# Side-chain swaps in a minibinder against a Flavobacteriaceae protein

A surface that mixes charged, polar and oily side chains sets a binder a difficult chemical problem: it must cover nonpolar groups without stripping water from charges that it cannot pair. Here that surface was formed by the strands and loops of an organic solvent tolerance-like N-terminal domain-containing protein from Flavobacteriaceae, and the binder was a helical protein of 79 residues.

Target sequence: MKYFTLIITLISINSNQKTDKLNGRYNYLIEDNNFYIQKDKISFNDSVFVFDNKYMPKGKISYGNIVLLENFINADLIISISKDQIKKDTILFYMHDKKSSSANYLDEVVGKGKLIKIK

Starting binder: MDLEAILEYAKEAAEEEDDEGLKRNVRMLEELVEELKKLDPKDPEAKQIRQAIVFTIHAIANKMEDPDEFFARERAAPQ

Predicted starting complex, target first:
Amino acid sequence: MKYFTLIITLISINSNQKTDKLNGRYNYLIEDNNFYIQKDKISFNDSVFVFDNKYMPKGKISYGNIVLLENFINADLIISISKDQIKKDTILFYMHDKKSSSANYLDEVVGKGKLIKIK
Amino acid sequence: MDLEAILEYAKEAAEEEDDEGLKRNVRMLEELVEELKKLDPKDPEAKQIRQAIVFTIHAIANKMEDPDEFFARERAAPQ
Repeated sequence: MKYFTLIITLISINSNQKTDKLNGRYNYLIEDNNFYIQKDKISFNDSVFVFDNKYMPKGKISYGNIVLLENFINADLIISISKDQIKKDTILFYMHDKKSSSANYLDEVVGKGKLIKIK
Repeated sequence: MDLEAILEYAKEAAEEEDDEGLKRNVRMLEELVEELKKLDPKDPEAKQIRQAIVFTIHAIANKMEDPDEFFARERAAPQ
């Protein structure tokens, strides 16, 4: 019984770690004047994101206490996603300016949006 | 939206602030506007460029002290 319980616990821990990353394709919506407007579609693969629009910059994903999206062209405009959101079909996100005068730029929101998973 | 007015104001702001990130975004905006001019307005590629222009304008505006003034100057241009 000891080994069986330990194996189940290890499997559960590994499964959670494997599912705690953004993956798949989402509709990308930005709030503008109190409405959410679909701007694009975005695809995630572990550490990289890409938009369907080839003129939109692609970027990297950093998985820390907060999930951060940084585009390769404008690294100063950052998208933040709470870690508990990344498993949801609708993910809320905030936008920040890394060059903000705040002591922690994540405390100032300059925009917001949502990702809606495409099945 | 008057893209030439927005671009000229953004160029002035980038030079005044001497901010390398802002300069990169203004350069990207300028390149996108030039590419858009080469296309038929109905070209599907032109729609993609216009969407990237809007993203780039918002990235530029987010670095400014008064983004509402930035857009209001475009709307208040003399006739």

All structures, like all gains, losses and ties in binding, were computational estimates rather than measurements. Each round applied one or more swaps to the baseline, the best binder up to that point.

Round 1. Predicted binding by the Glu45Tyr variant trailed that of the starting baseline. Glu45, on binder helix 3, had rested against target Tyr55 and hydrogen-bonded to it. The variant could not be placed reliably on the target, suggesting that a bulky, neutral ring was a poor substitute for the carboxylate. Glu45 was kept.

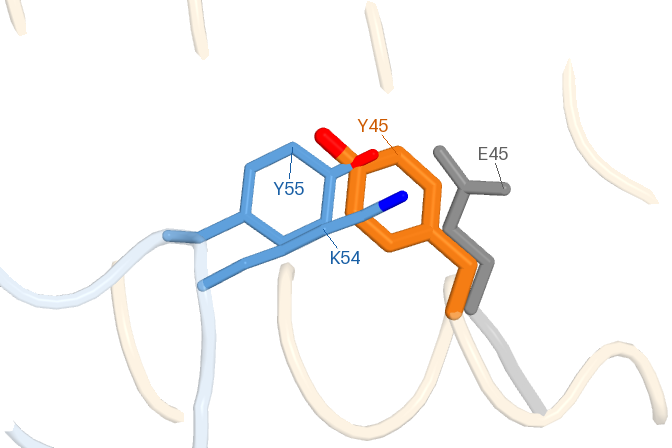
Glu45Tyr is laid onto the earlier pose, with the old side chain gray, the new one orange, and target Lys54 and Tyr55 blue. The close-ups each come from a single predicted structure, whose polar contacts are dashed; some don't hold up in repeat predictions, and the text doesn't count them.

Round 2. With Ala52Tyr/Asn62Ile in place, computed binding fell. On helix 3, Ala52 had sat against target Tyr55, while Asn62 had only grazed target Leu77 and Asp97. No dependable complex emerged, and the pair was dropped. Tyrosine may have crowded a space suited to a methyl group, although either swap could have been responsible.

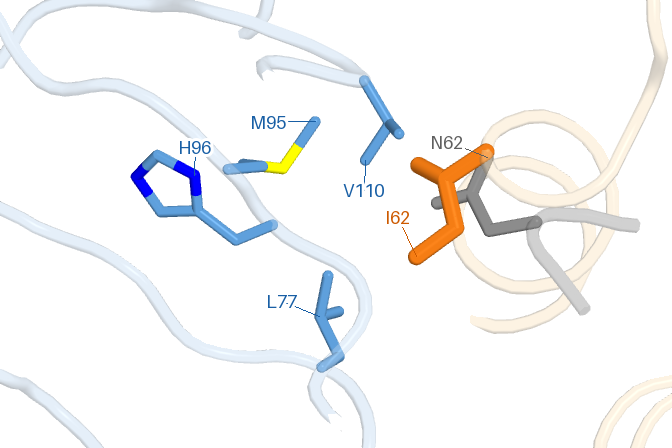
Asn62Ile is shown with target Leu77, Met95, His96 and Val110.

Round 3. In the calculations, Gln48Met/Ala52Phe appeared to compromise binding. Gln48, on helix 3, had touched target Asn53 and Tyr55 and shared a backbone hydrogen bond with Asn53. The variant had no well-defined position and was discarded. Another ring replacing binder Ala52 again hinted at crowding against target Tyr55, but the methionine's effect was not separated from it.

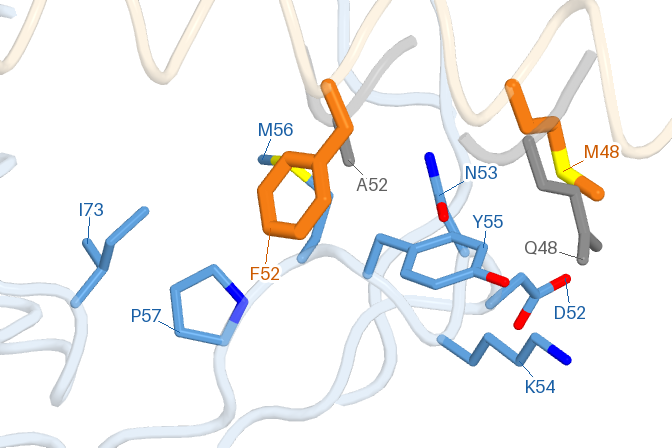
Gln48Met/Ala52Phe is shown with target residues Asp52 through Pro57 and Ile73.

Round 4. Carrying Asn62His/Pro78Arg, the binder was improved in predicted binding and became the baseline. Where Asn62 had made little contact, His62 lay against target Asp76 and Lys99, with a hydrogen bond to Asp97 and a backbone hydrogen bond to Lys99. Binder Asn25 and Phe55 also picked up target Ile73. Position 78, on helix 4, had no lasting contact before or after, so the polar histidine ring was the likelier contributor, though it was not tested alone.

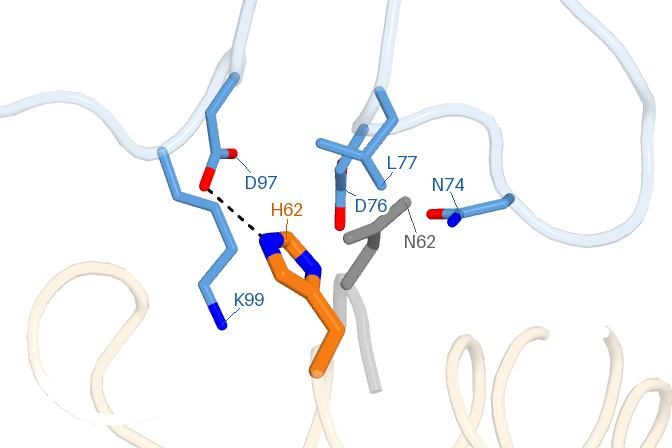
Asn62His is shown near target Asp76, Asp97 and Lys99, with the old binder laid onto the new pose.

Round 5. The Gln48Asn/His62Glu mutant was expected to bind far less avidly than the baseline and was rejected. Its placement was uncertain. Glutamate may have been repelled by target Asp76 and Asp97, which His62 had contacted, and the shorter amide at binder position 48 may have fitted less well against target Asn53.

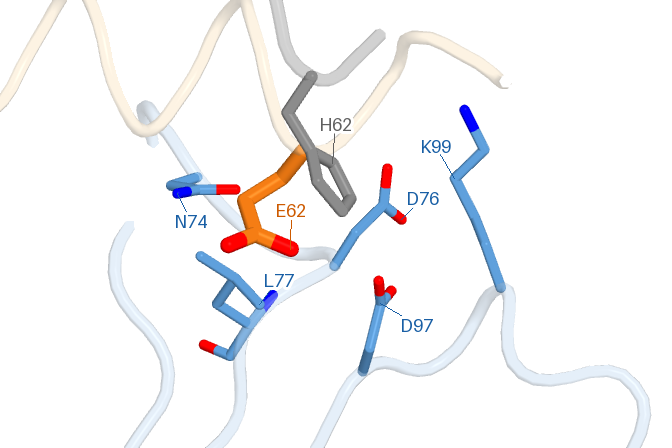
His62Glu is laid onto the earlier pose beside target Asp76, Asp97 and Lys99.

Round 6. For this binder, Arg24Ala/Glu45Met greatly hindered modelled binding. Arg24, on helix 2, had merely brushed target Phe72, whereas Glu45 had formed a salt bridge with target Lys54 and a hydrogen bond with Tyr55. Methionine could not reproduce that polar pairing, a plausible cause, but a double swap without a trustworthy structure could not establish it. Neither swap was retained.

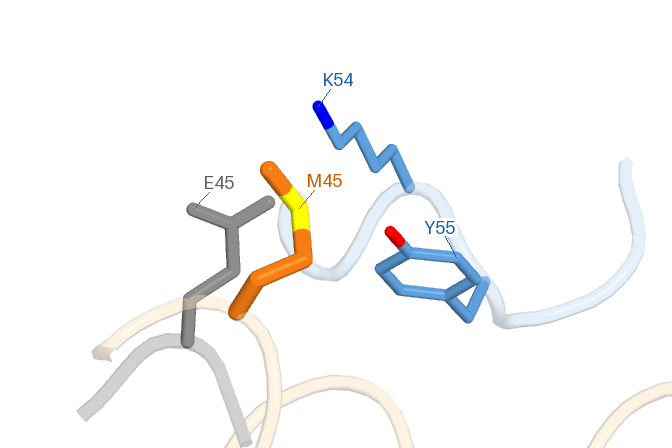
Glu45Met is shown with target Lys54 and Tyr55.

Round 7. As computed, Asn25Asp/Gln51Arg appeared to compromise binding severely. Asn25, on helix 2, had hydrogen-bonded to the backbone of target Ile73, and Gln51, on helix 3, had lightly touched target Asn53. Aspartate lacked the amide's hydrogen-bond donor, and arginine may have brought positive charge near target Lys39. With no reliable complex, both explanations remained conjecture, and the baseline stood.

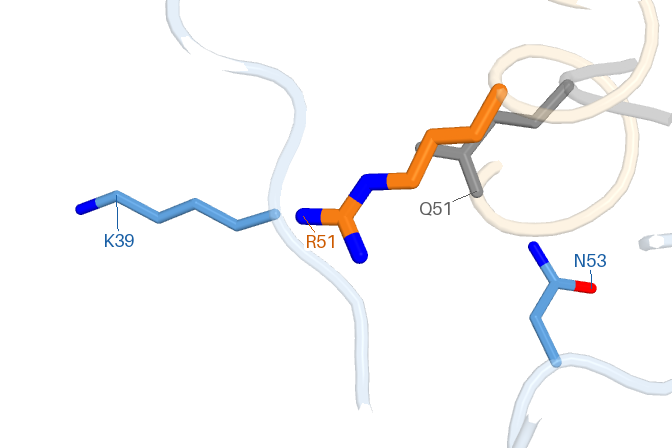
Gln51Arg is shown with target Lys39 and Asn53.

Round 8. Carrying Ile49Ser/Pro67Tyr, the binder was greatly impaired in predicted binding. Ile49, on helix 3, had leaned on target Tyr55, and Pro67, on helix 4, on target Lys99. Serine offered much less nonpolar surface, while tyrosine added bulk and removed proline's backbone restraint. Either might explain why no convincing arrangement was found, and both were dropped.

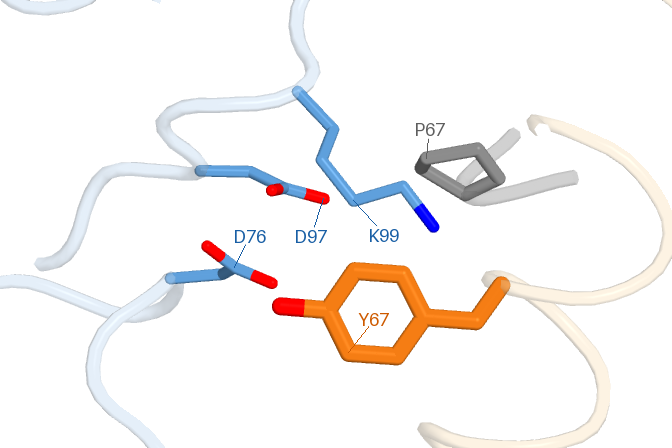
Pro67Tyr is laid onto the earlier pose near target Asp76, Asp97 and Lys99.

Round 9. Computed binding by the Glu74Val variant trailed that of the baseline, which was kept. Neither side chain at this helix 4 position touched the target consistently. The binder shifted, so that its Arg24 replaced Asn25 in bonding to the backbone of target Ile73, and its Phe55 left target Asn71 and Ile73. Contacts at the swapped position did not explain the decline.

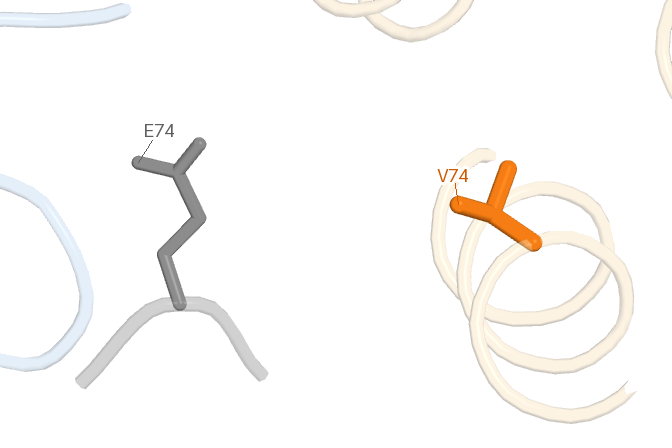
Glu74Val is shown with the old binder laid onto the new pose and no target residue close enough to draw.

Round 10. With Ile49Val/Phe71Leu in place, predicted binding fell. Val49 still met target Tyr55, but Leu71, on helix 4, lost the faint contact of Phe71 with target Asp97. The binder moved, bringing its Asp19 near the like charge of target Asp76 and withdrawing its Asn25 and Phe55 from target Ile73. Both swaps trimmed nonpolar bulk, neither could be singled out, and the pair was set aside.

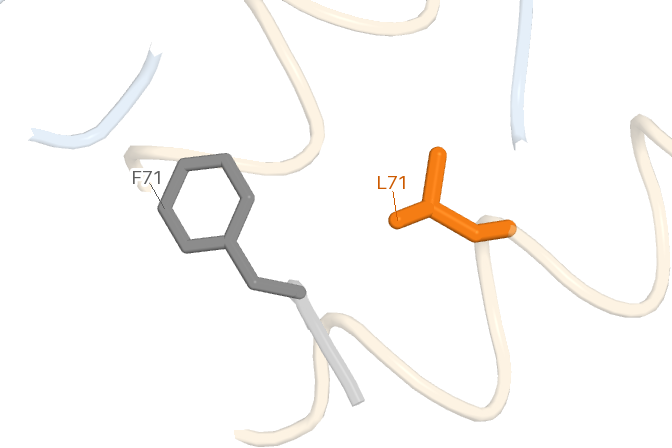
Phe71Leu is shown with the old binder laid onto the new pose and no target residue within drawing range.

Round 11. The Met28Ile mutant was expected to bind about as well as the baseline. On helix 2, methionine and isoleucine each rested against target Ile73, suggesting that this nonpolar contact tolerated either a flexible or a branched chain. Met28 stayed.

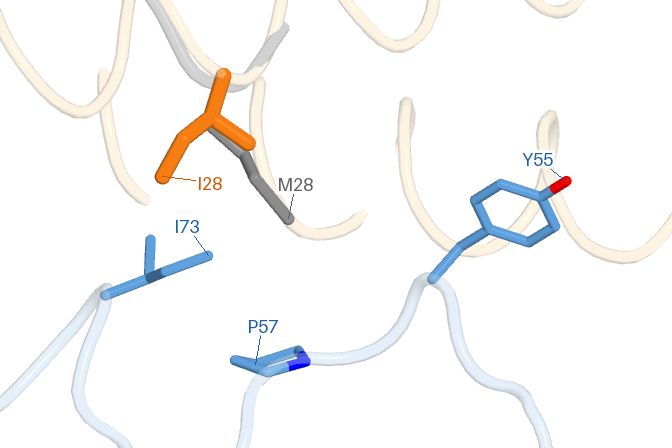
Met28Ile is shown with target Tyr55, Pro57 and Ile73.

Round 12. For this binder, Ile49Tyr strongly hindered predicted binding and was rejected. Isoleucine had fitted against target Tyr55, but the tyrosine variant could not be positioned with confidence. Together with the serine and valine variants, each accompanied by another swap, this suggested a preference for an aliphatic group of about isoleucine's size.

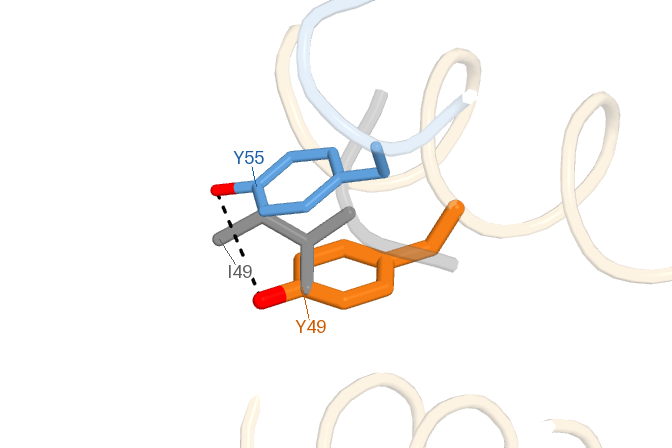
Ile49Tyr is shown with target Tyr55.

Round 13. In the calculations, His62Ala appeared to boost binding greatly, and it entered the baseline. Alanine gave up histidine's hydrogen bonds and nestled against target Asp97 and Val110. The binder repositioned: its Arg24 formed a salt bridge with target Asp76, its Asn25 hydrogen-bonded to target Asn74, and its Gln51 to the backbone of target Lys39. Binder Leu32 and Phe55 lost touch with target Tyr55 and Ile73, respectively. The methyl group probably permitted a seating worth more than the contacts surrendered.

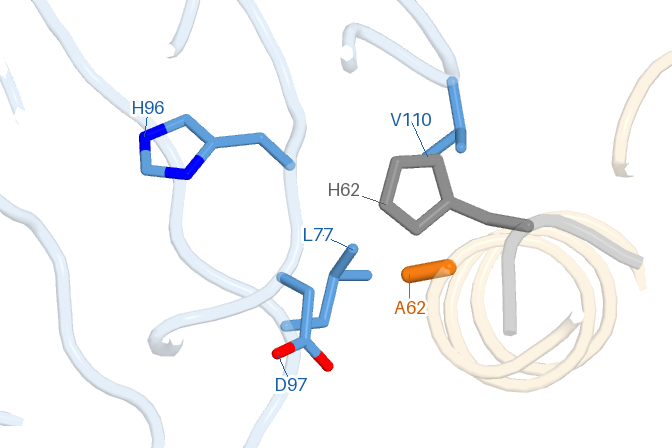
His62Ala is shown near target Leu77, His96, Asp97 and Val110, with the old binder laid onto the new pose.

Round 14. Carrying Lys63Asn, the binder was severely impaired in computed binding. Lys63, on helix 3, had formed salt bridges with target Asp76 and Asp97, despite lying near the positive target Lys99. The short, neutral asparagine gave no reliable complex, implying that the acidic pair needed a long, positive partner. Lysine was retained.

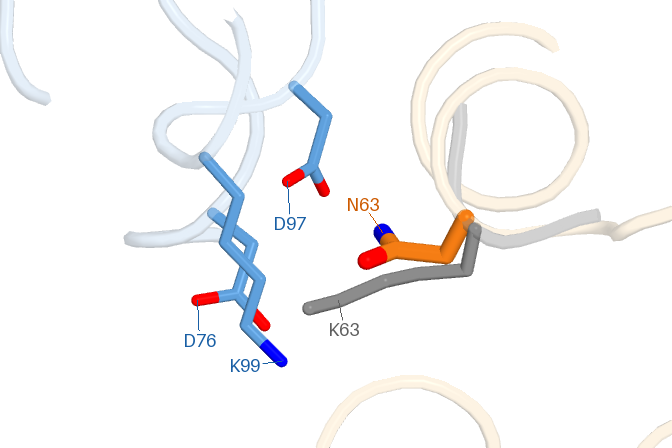
Lys63Asn is laid onto the earlier pose beside target Asp76, Asp97 and Lys99.

Round 15. Predicted binding by the His58Phe variant resembled that of the baseline. His58, on helix 3, had lain against target Met95, and phenylalanine also reached target Ile30, Val110 and Gly111. The contacts did not explain why broader nonpolar coverage brought no gain, and His58 was kept.

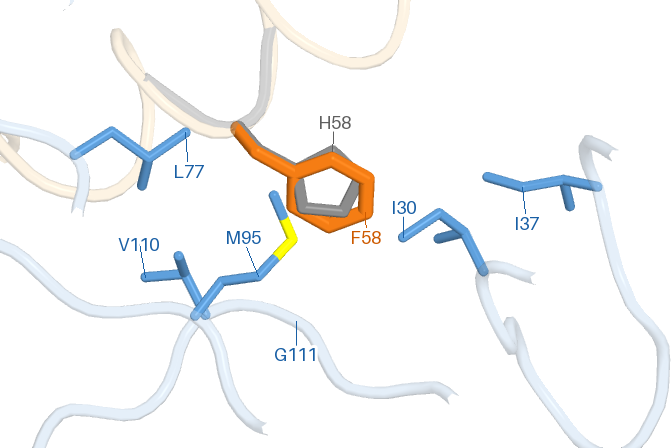
His58Phe is shown with target Ile30, Met95, Val110 and Gly111.

Round 16. With Glu74Val in place, modelled binding rose, giving a new baseline. Glu74 had lacked a steady partner, but valine met target Phe35, as did binder Val54. Binder Asn25 exchanged target Asn74 for Ala75 and the backbone of Asp76, while binder Met28 and Phe55 left target Ile73 and Met95, respectively. The same swap had lost ground in round 9, with histidine at position 62. The seating adopted with Ala62 presumably brought the aromatic ring within reach of the nonpolar valine.

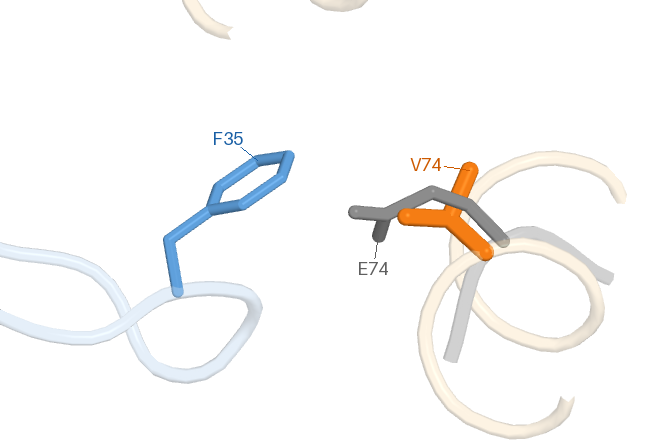
Glu74Val is shown with target Phe35.

Round 17. As computed, Ala62Asp appeared to compromise binding severely, and it was discarded. Alanine's contacts with target Asp97 and Val110 gave way to a salt bridge and backbone hydrogen bond with target Lys99, but the new carboxylate also pressed against target Asp76. The binder shifted, and its Arg24 lost the salt bridge to that aspartate. Repulsion and displacement probably outweighed the new bonds.

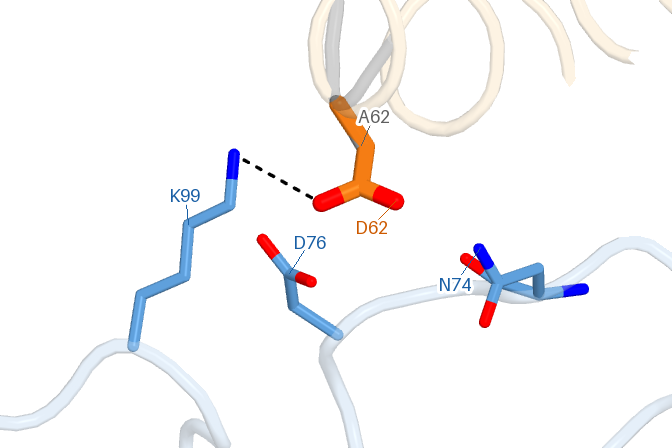
Ala62Asp is shown near target Asn74, Asp76 and Lys99, with the old binder laid onto the new pose.

Round 18. The Ala61Phe/Lys63His mutant was expected to bind far less avidly than the baseline and was not kept. Ala61, on helix 3, had scarcely reached target Val110, while Lys63 had bridged target Asp76 and Asp97. No secure placement was found. Histidine, shorter and mostly neutral, probably forfeited those bridges, in keeping with round 14, although phenylalanine's bulk may also have interfered.

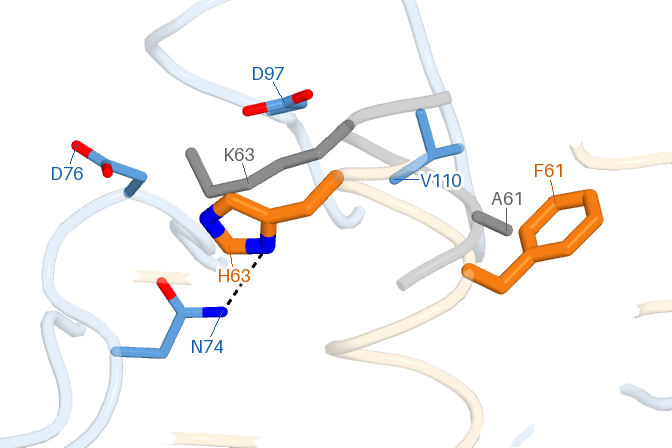
Ala61Phe/Lys63His is shown with target Asn74, Asp76, Asp97 and Val110.

The best design overall was the baseline from round 16, which differed from the start by Asn62Ala/Glu74Val/Pro78Arg. It was predicted to bind far better than the starting binder, through a confidently modelled interface.

Final binder: MDLEAILEYAKEAAEEEDDEGLKRNVRMLEELVEELKKLDPKDPEAKQIRQAIVFTIHAIAAKMEDPDEFFARVRAARQ

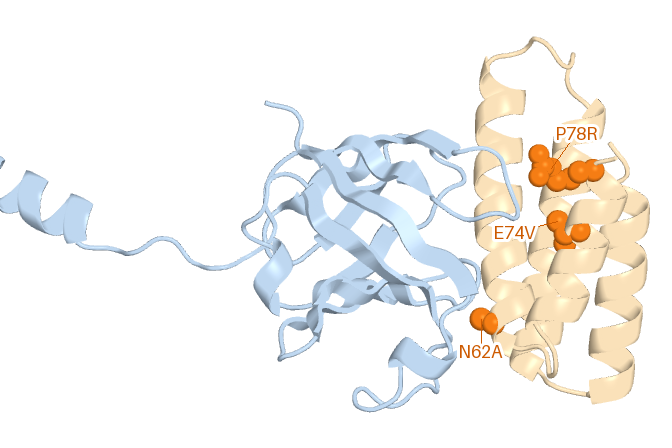
The whole final complex is shown with the target pale blue, the binder pale orange, and the side chains that differ from the start as orange spheres.

The predictions favored an interface carried mainly by binder helix 3. At one end, its Gln48, medium-sized aliphatic Ile49 and small Ala52 gathered around target Tyr55, while its acidic Glu45 engaged both that tyrosine and target Lys54. In the middle, binder Phe55 covered target Met56, Pro57 and Leu77, and position 58 accepted histidine or phenylalanine. Farther along, alanine was preferred at binder position 62, beside a positive Lys63 that paired with target Asp76 and Asp97. From helix 2, binder Arg24 and Asn25 also bonded to target Asp76.

With that seating, the predictions also favored a nonpolar valine at binder position 74 against target Phe35, a ring that binder Val54, Ile57, Phe71 and Arg78 touched as well. They disfavored acid at binder position 62, loss of charge at 45 or 63, and tyrosine at 49. Aromatic bulk at 52 and smaller side chains at 49 also looked unfavorable, though that evidence came only from paired swaps.